# Mutating a minibinder against pyridoxamine 5'-phosphate oxidase

The target was pyridoxamine 5'-phosphate oxidase from an unclassified Verrucomicrobiota bacterium, possibly a single domain: MKSLSSQRKDYCQGALRRADLKKIPMEQFDLWFQEASMCDAITEPNAMSLSTANCDRLLTSRMVLLKGYEKDGFRFFTNSTSIKGRHIAENPNVALLFYWPPLERQVRINGTASLLPRVETEKYFHSRPRNSQLAACASFQSMTLSNRHTLESRMQELKKKYKNQEVPVPDFWNGYLVAPHSMQFWQGRSDRLHDCFQYTKKESAWIIERLNP

The starting minibinder had 72 residues: MKLEDLPPEEQIRILRIAIPELERELRALFAQARQEMKEGGPASRARYRKMDAGFAVGRIIRKFKRRLRALE

Predicted structure:
Amino acid sequence: MKSLSSQRKDYCQGALRRADLKKIPMEQFDLWFQEASMCDAITEPNAMSLSTANCDRLLTSRMVLLKGYEKDGFRFFTNSTSIKGRHIAENPNVALLFYWPPLERQVRINGTASLLPRVETEKYFHSRPRNSQLAACASFQSMTLSNRHTLESRMQELKKKYKNQEVPVPDFWNGYLVAPHSMQFWQGRSDRLHDCFQYTKKESAWIIERLNP
Amino acid sequence: MKLEDLPPEEQIRILRIAIPELERELRALFAQARQEMKEGGPASRARYRKMDAGFAVGRIIRKFKRRLRALE
Repeated sequence: MKSLSSQRKDYCQGALRRADLKKIPMEQFDLWFQEASMCDAITEPNAMSLSTANCDRLLTSRMVLLKGYEKDGFRFFTNSTSIKGRHIAENPNVALLFYWPPLERQVRINGTASLLPRVETEKYFHSRPRNSQLAACASFQSMTLSNRHTLESRMQELKKKYKNQEVPVPDFWNGYLVAPHSMQFWQGRSDRLHDCFQYTKKESAWIIERLNP
Repeated sequence: MKLEDLPPEEQIRILRIAIPELERELRALFAQARQEMKEGGPASRARYRKMDAGFAVGRIIRKFKRRLRALE
């Protein structure tokens, strides 16, 4: 095992240089996400902050889980009747933030959120373990009751009700796509300096600019 | 027989072999998910399953690395 001083030298190898960047920011994200997924000091690499605003610019933030990403952006699934869902319906502008402190990295995204096609949401819902599907249905029912029944007893009722049937996807359960128009990659360094590069979408291309510390 | 039942030196040996293999599997799962997105239209159950599998393999890698560090 490396010594503590050797571990500190490893921080310096984290410098982010323009020549090493992928031309497409989602490819750069993919590289960093794979590294985060392999870093044992990171509990949930796919956890991200989602910031939303209503039409009056009232901002709220909360953690959500990344469930997929590709060239068109980032996917997550949530209750569309929540504050975040109502905000997105009024104002699609959102911010995402990935923070990976053990790697001294952040990925900052500005983009627009939209509902995924219902068919895609249903495909994701049904790709999950059946008990997870049932739990989503049971959790909604639990929110409307304050009684002695547990989520577990509702799970058993739903298991019986939908035995040998596909579990219906709740109407409020929806997927969202965040399509980025800018993405920043921030790399900290052991000497308190950092590297930050911003990708900005111009028409159909991405412009990369170094941002000053 | 569980890994935990083995002597620490044997656990270390097994973990040092397993971790790189799991890292290769993780990269392959994400690459396969990207390949399916390029070739298909809307997302499929298989694509999402591959992403979820990658997330699960990542959790195992992180768990194994933590155990290896604790034994060393």

Two binder helices and their connecting loop covered the site. On the target, this comprised a helix and loop spanning Asp30 to Asn46, strands around Tyr69 and Phe77, and a helix running through Glu120 to Ser127. Nothing was tested in the laboratory, so all structures and effects on binding are a model's predictions.

Each mutant was built from, and compared with, the current lead, initially the starting design.

## Ala43→Tyr, Arg45→His and Arg62→His

Binder Ala43 touched target Glu120, while binder Arg45 met target Lys123, His126 and Glu166. Binder Arg62 hydrogen-bonded to the target backbone at Ser37, Ile42 and Thr43.

The mutant ranked far lower and was dropped. It could not be placed reliably. Histidine probably could not reproduce the bonds of Arg62, but the three effects were inseparable.

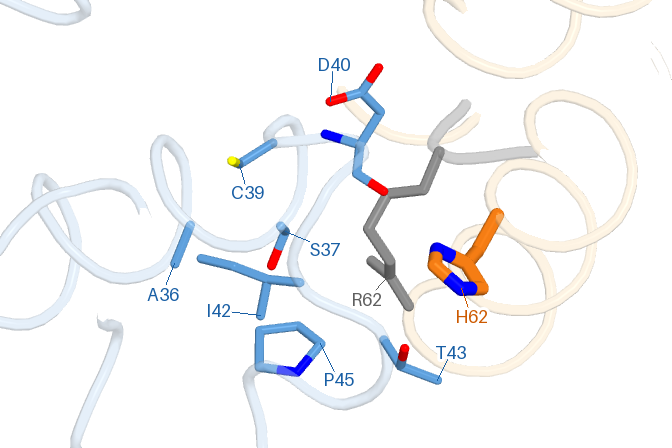
Arg62→His near target Ser37, Ile42 and Thr43, with the old side chain gray, the new one orange and target residues blue. Each close-up shows one of several predicted models, with close polar atoms joined by dashes; the description keeps to bonds found in a majority of the models.

## Glu23→Asp, Met37→Gln and Ile61→Met

Binder Glu23 rested against target Met38, which binder Ile61 only grazed. Binder Met37 touched target Glu70.

Predicted binding was reduced, so the current lead stayed. With no dependable structure, the loss could not be traced to any one mutation.

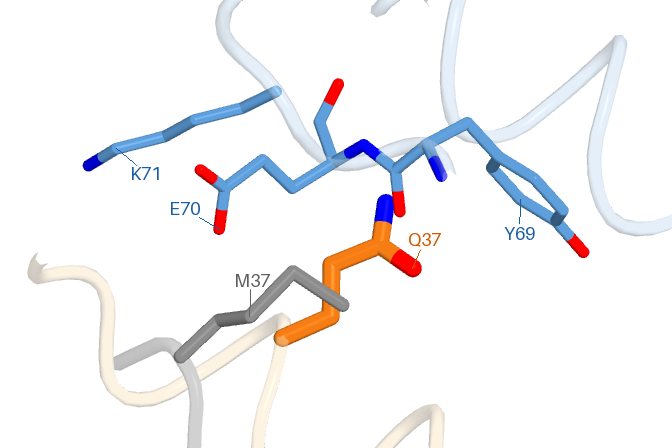
Met37→Gln beside target Tyr69, Glu70 and Lys71.

## Lys65→Glu

Binder Lys65 donated a hydrogen bond to the backbone of target Met38 and lay against target Asp40.

The charge reversal was computed to be strongly unfavorable and was discarded. Its binding mode was uncertain, but glutamate cannot donate that bond and was probably repelled by Asp40.

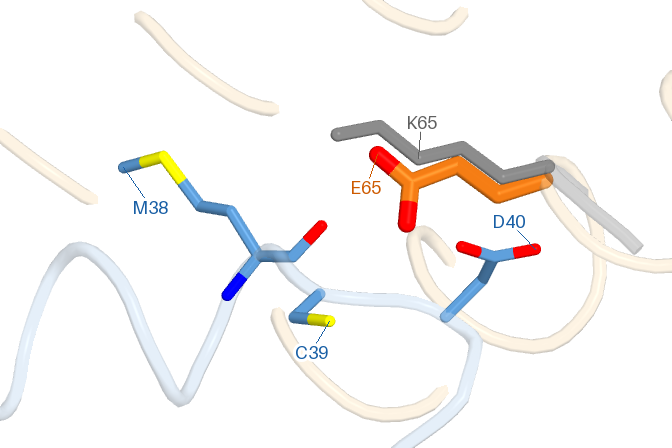
Lys65→Glu overlaid on the earlier pose, near target Met38 and Asp40.

## Tyr48→Phe

Binder Tyr48 sat among target Phe77, Glu120 and Tyr124, and hydrogen-bonded to Glu120.

Predicted binding was essentially unchanged, and tyrosine was retained. Phenylalanine still touched Glu120 and Tyr124 but lost the hydrogen bond and the Phe77 contact, while other contacts shifted nearby. The hydroxyl seemed dispensable in this sequence.

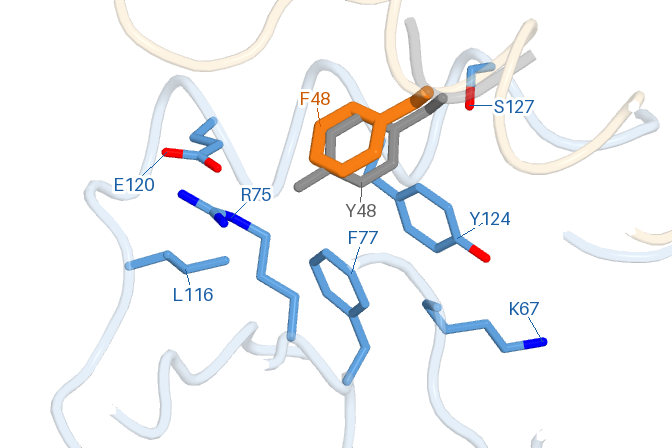
Tyr48→Phe among target Phe77, Glu120 and Tyr124.

## Arg62→Trp

Besides bonding to the target backbone, binder Arg62 nestled against target Ser37, Cys39, Asp40 and Pro45.

Predicted affinity was far lower, and the mutant was rejected. No trustworthy pose emerged. A bulky, rigid indole was probably a poor substitute for arginine's fan of hydrogen-bond donors.

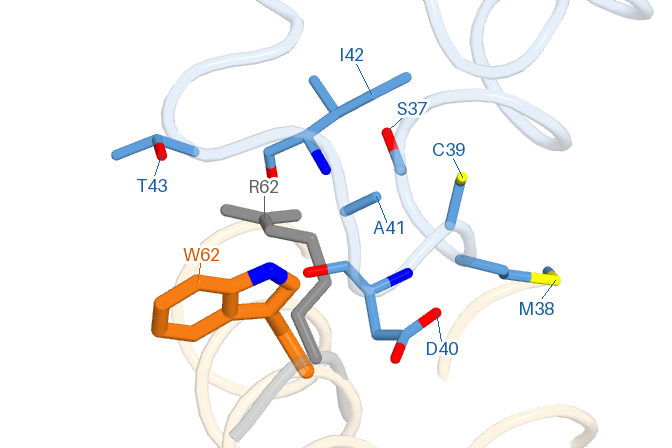
Arg62→Trp overlaid on the earlier pose, near target Ser37, Asp40 and Ile42.

## Phe30→Trp

Binder Phe30 leaned on Phe33 and Gln34 in a target helix.

This mutant ranked lower and was set aside. Its placement was unresolved, so crowding by the larger ring was only a possible explanation.

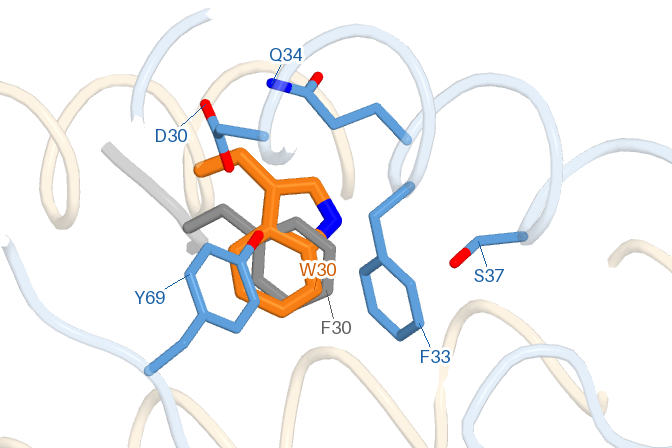
Phe30→Trp beside target Phe33, Gln34 and Tyr69.

## Arg27→Glu, Arg34→His and Asp52→Asn

Binder Arg27 touched target Met38, and binder Arg34 formed a salt bridge with target Asp30. Binder Asp52 just brushed target Tyr124 and Ser127.

Predicted binding was improved, making this mutant the current lead. Glu27 kept the Met38 contact, His34 lay against target Tyr69 and bonded to its backbone, and Asn52 hydrogen-bonded to Ser127. The new bonds may have outweighed the lost salt bridge, although no single mutation could be credited.

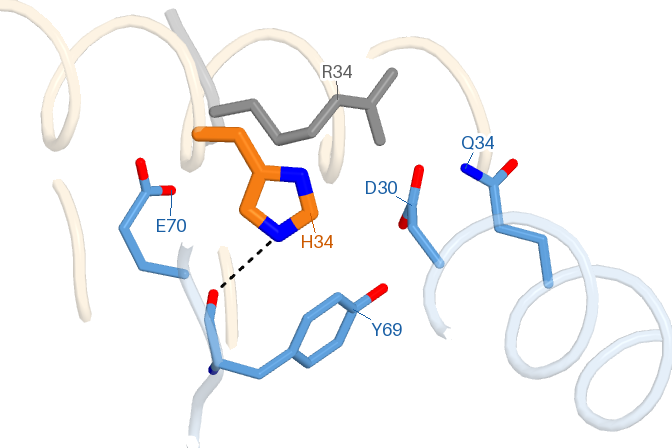
Arg34→His near target Asp30, Tyr69 and Glu70.

## Tyr48→Phe in the new background

Binder Tyr48 now contacted target Arg75, Glu120 and Tyr124, and still hydrogen-bonded to Glu120.

This time phenylalanine ranked far lower, and tyrosine stayed. The ring kept the same neighbors but lost the hydrogen bond. That bond may have mattered more here, though the contacts did not reveal why. A mutation's effect in one sequence need not transfer to another.

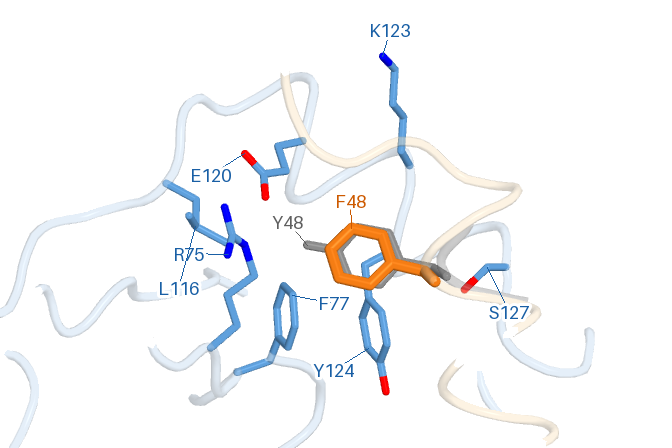
Tyr48→Phe among target Arg75, Glu120 and Tyr124.

## Glu27→Arg

This mutation restored the original residue at binder position 27, where glutamate touched target Met38.

The reversion was expected to help, and it became the current lead. Arginine also touched Met38, so contacts did not explain the difference. The result did suggest that the earlier gain came from binder His34, Asn52 or both, with Glu27 a costly passenger.

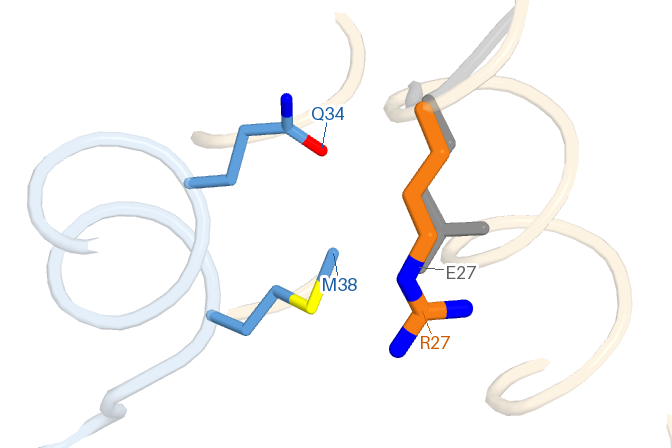
Glu27→Arg beside target Gln34 and Met38.

## Arg62→Ala

In the current lead, binder Arg62 bonded to the backbone of target Ser37 and Ile42.

Truncation sharply reduced predicted binding and was not kept. The complex could not be modelled with confidence. Since small alanine and large tryptophan both fared badly, the position probably depended on arginine's reach and hydrogen bonding.

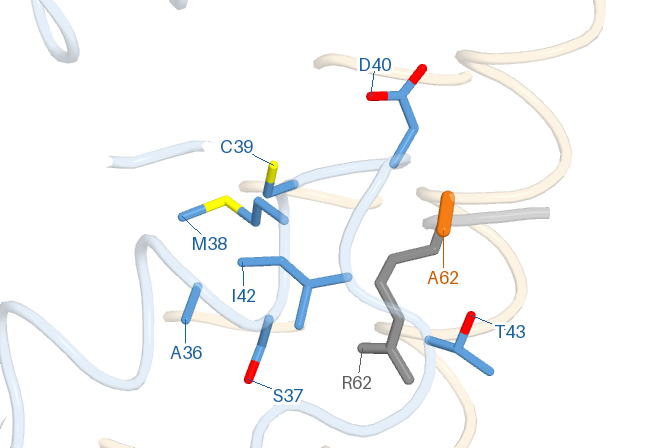
Arg62→Ala near target Ser37, Asp40 and Ile42.

## Phe30→Met

The ring of binder Phe30 still lay against target Phe33 and Gln34.

Methionine was computed to be highly unfavorable and was abandoned. It kept Gln34 and reached target Tyr69, but lost Phe33. Together with the tryptophan result, this suggested a preference for a ring of phenylalanine's size.

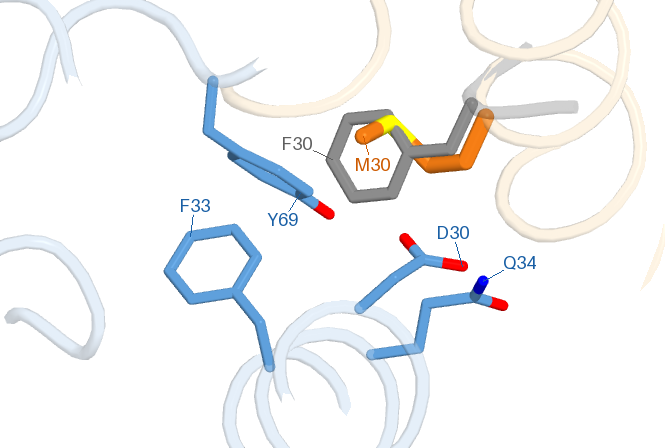
Phe30→Met near target Phe33, Gln34 and Tyr69.

## Lys65→Arg

This mutation preserved the charge of binder Lys65, which touched target Asp40 and bonded to the backbone of target Met38.

Predicted affinity was lower, so lysine remained. Arginine made the same contacts, leaving the loss unexplained, but positive charge alone was apparently insufficient.

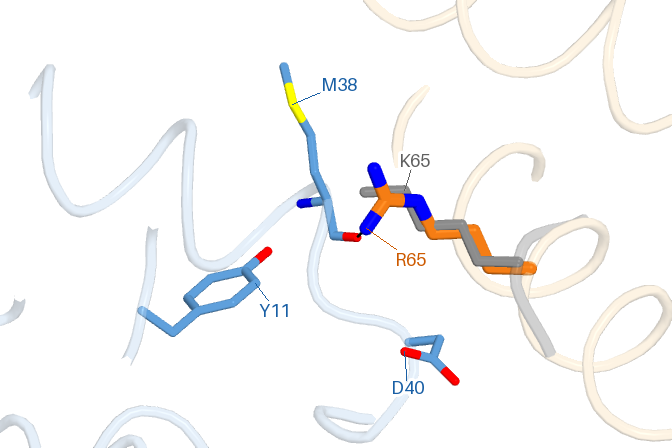
Lys65→Arg near target Tyr11, Met38 and Asp40.

## Arg47→Tyr

Binder Arg47, on the second helix, formed a salt bridge with target Glu70.

The mutant ranked far higher and took over as the current lead. Tyrosine lay across target Gly68 and Glu70, hydrogen-bonding to Glu70 and the backbone of target Tyr69. Binder His34 also gained a bond to target Asp30, while binder Ala43 lost one to target Lys123. A flat ring with a polar tip probably fitted this strand more closely than flexible arginine had.

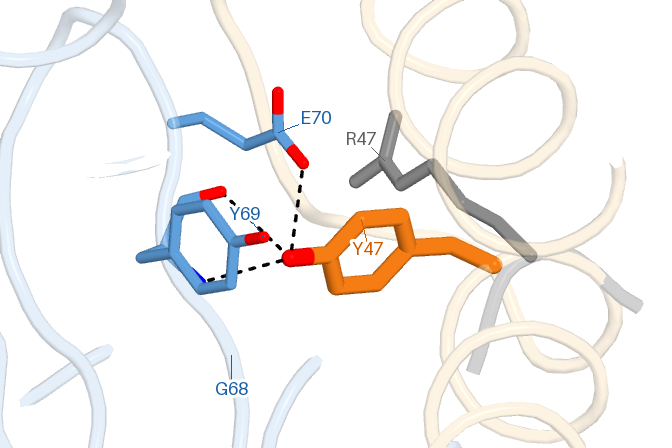
Arg47→Tyr beside target Gly68, Tyr69 and Glu70.

## Asn52→Leu

The side chain of binder Asn52 hydrogen-bonded to target Ser127.

Leucine was expected to hurt considerably and was not adopted. It gave no reliable pose. Being similar in size but nonpolar, it may have left the serine without a partner.

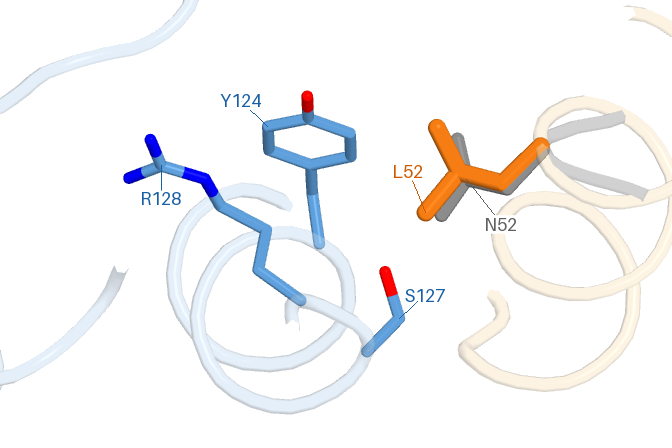
Asn52→Leu overlaid on the earlier pose, near target Tyr124, Ser127 and Arg128.

## Tyr48→Leu

Binder Tyr48 was surrounded by target Arg75, Phe77, Glu120 and Tyr124, with its Glu120 hydrogen bond intact.

Predicted binding was reduced, and the current lead stood. Leucine touched target Lys123, Tyr124 and Ser127 instead, and binder Ala43 also lost its hold on Glu120. Tyrosine's ring and hydroxyl probably helped seat this region, to a degree that depended on the surrounding sequence.

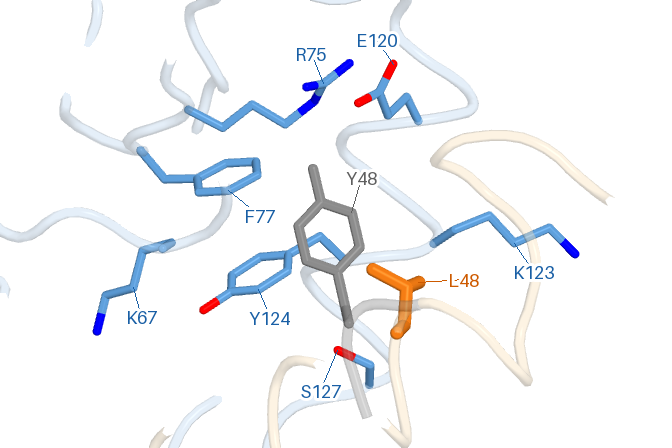
Tyr48→Leu among target Glu120, Lys123, Tyr124 and Ser127.

## The final design

The best design carried Arg34→His, Arg47→Tyr and Asp52→Asn. It ranked far higher than the start, and its interface was confidently predicted.

Its sequence was: MKLEDLPPEEQIRILRIAIPELERELRALFAQAHQEMKEGGPASRAYYRKMNAGFAVGRIIRKFKRRLRALE

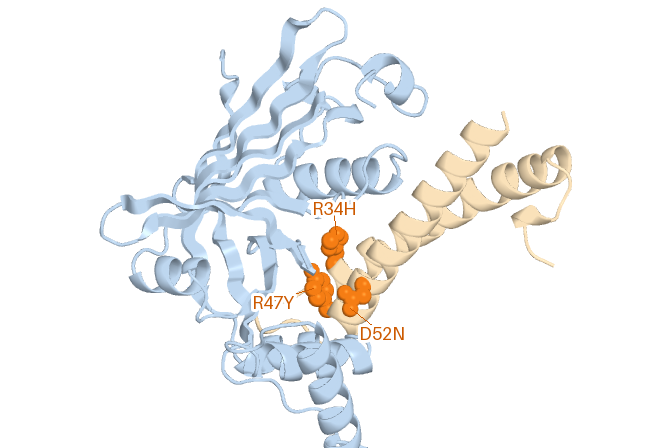
The final complex, with the target pale blue, the binder pale orange and side chains that differ from the start as orange spheres.

## What this target wants

At the target loop around Asp40, the predictions favored binder Arg62 and Lys65, both donating hydrogen bonds to the backbone. Against the adjoining target helix, they favored binder Phe30 and preferred arginine to glutamate at binder position 27.

Along the target strand at Gly68 to Glu70, they strongly favored binder Tyr47, which combined ring contact with hydrogen bonding. The target helix bearing Glu120 and Ser127 suited the polar tips of binder Tyr48 and Asn52. Binder His34 bridged target Asp30 and Glu70, though its contribution was never isolated.

In the binder, the predictions argued against alanine or tryptophan at 62, glutamate or even arginine at 65, methionine or tryptophan at 30, and leucine at 48 or 52. Phenylalanine at 48 was a risk, tolerated in one background and heavily penalized in another.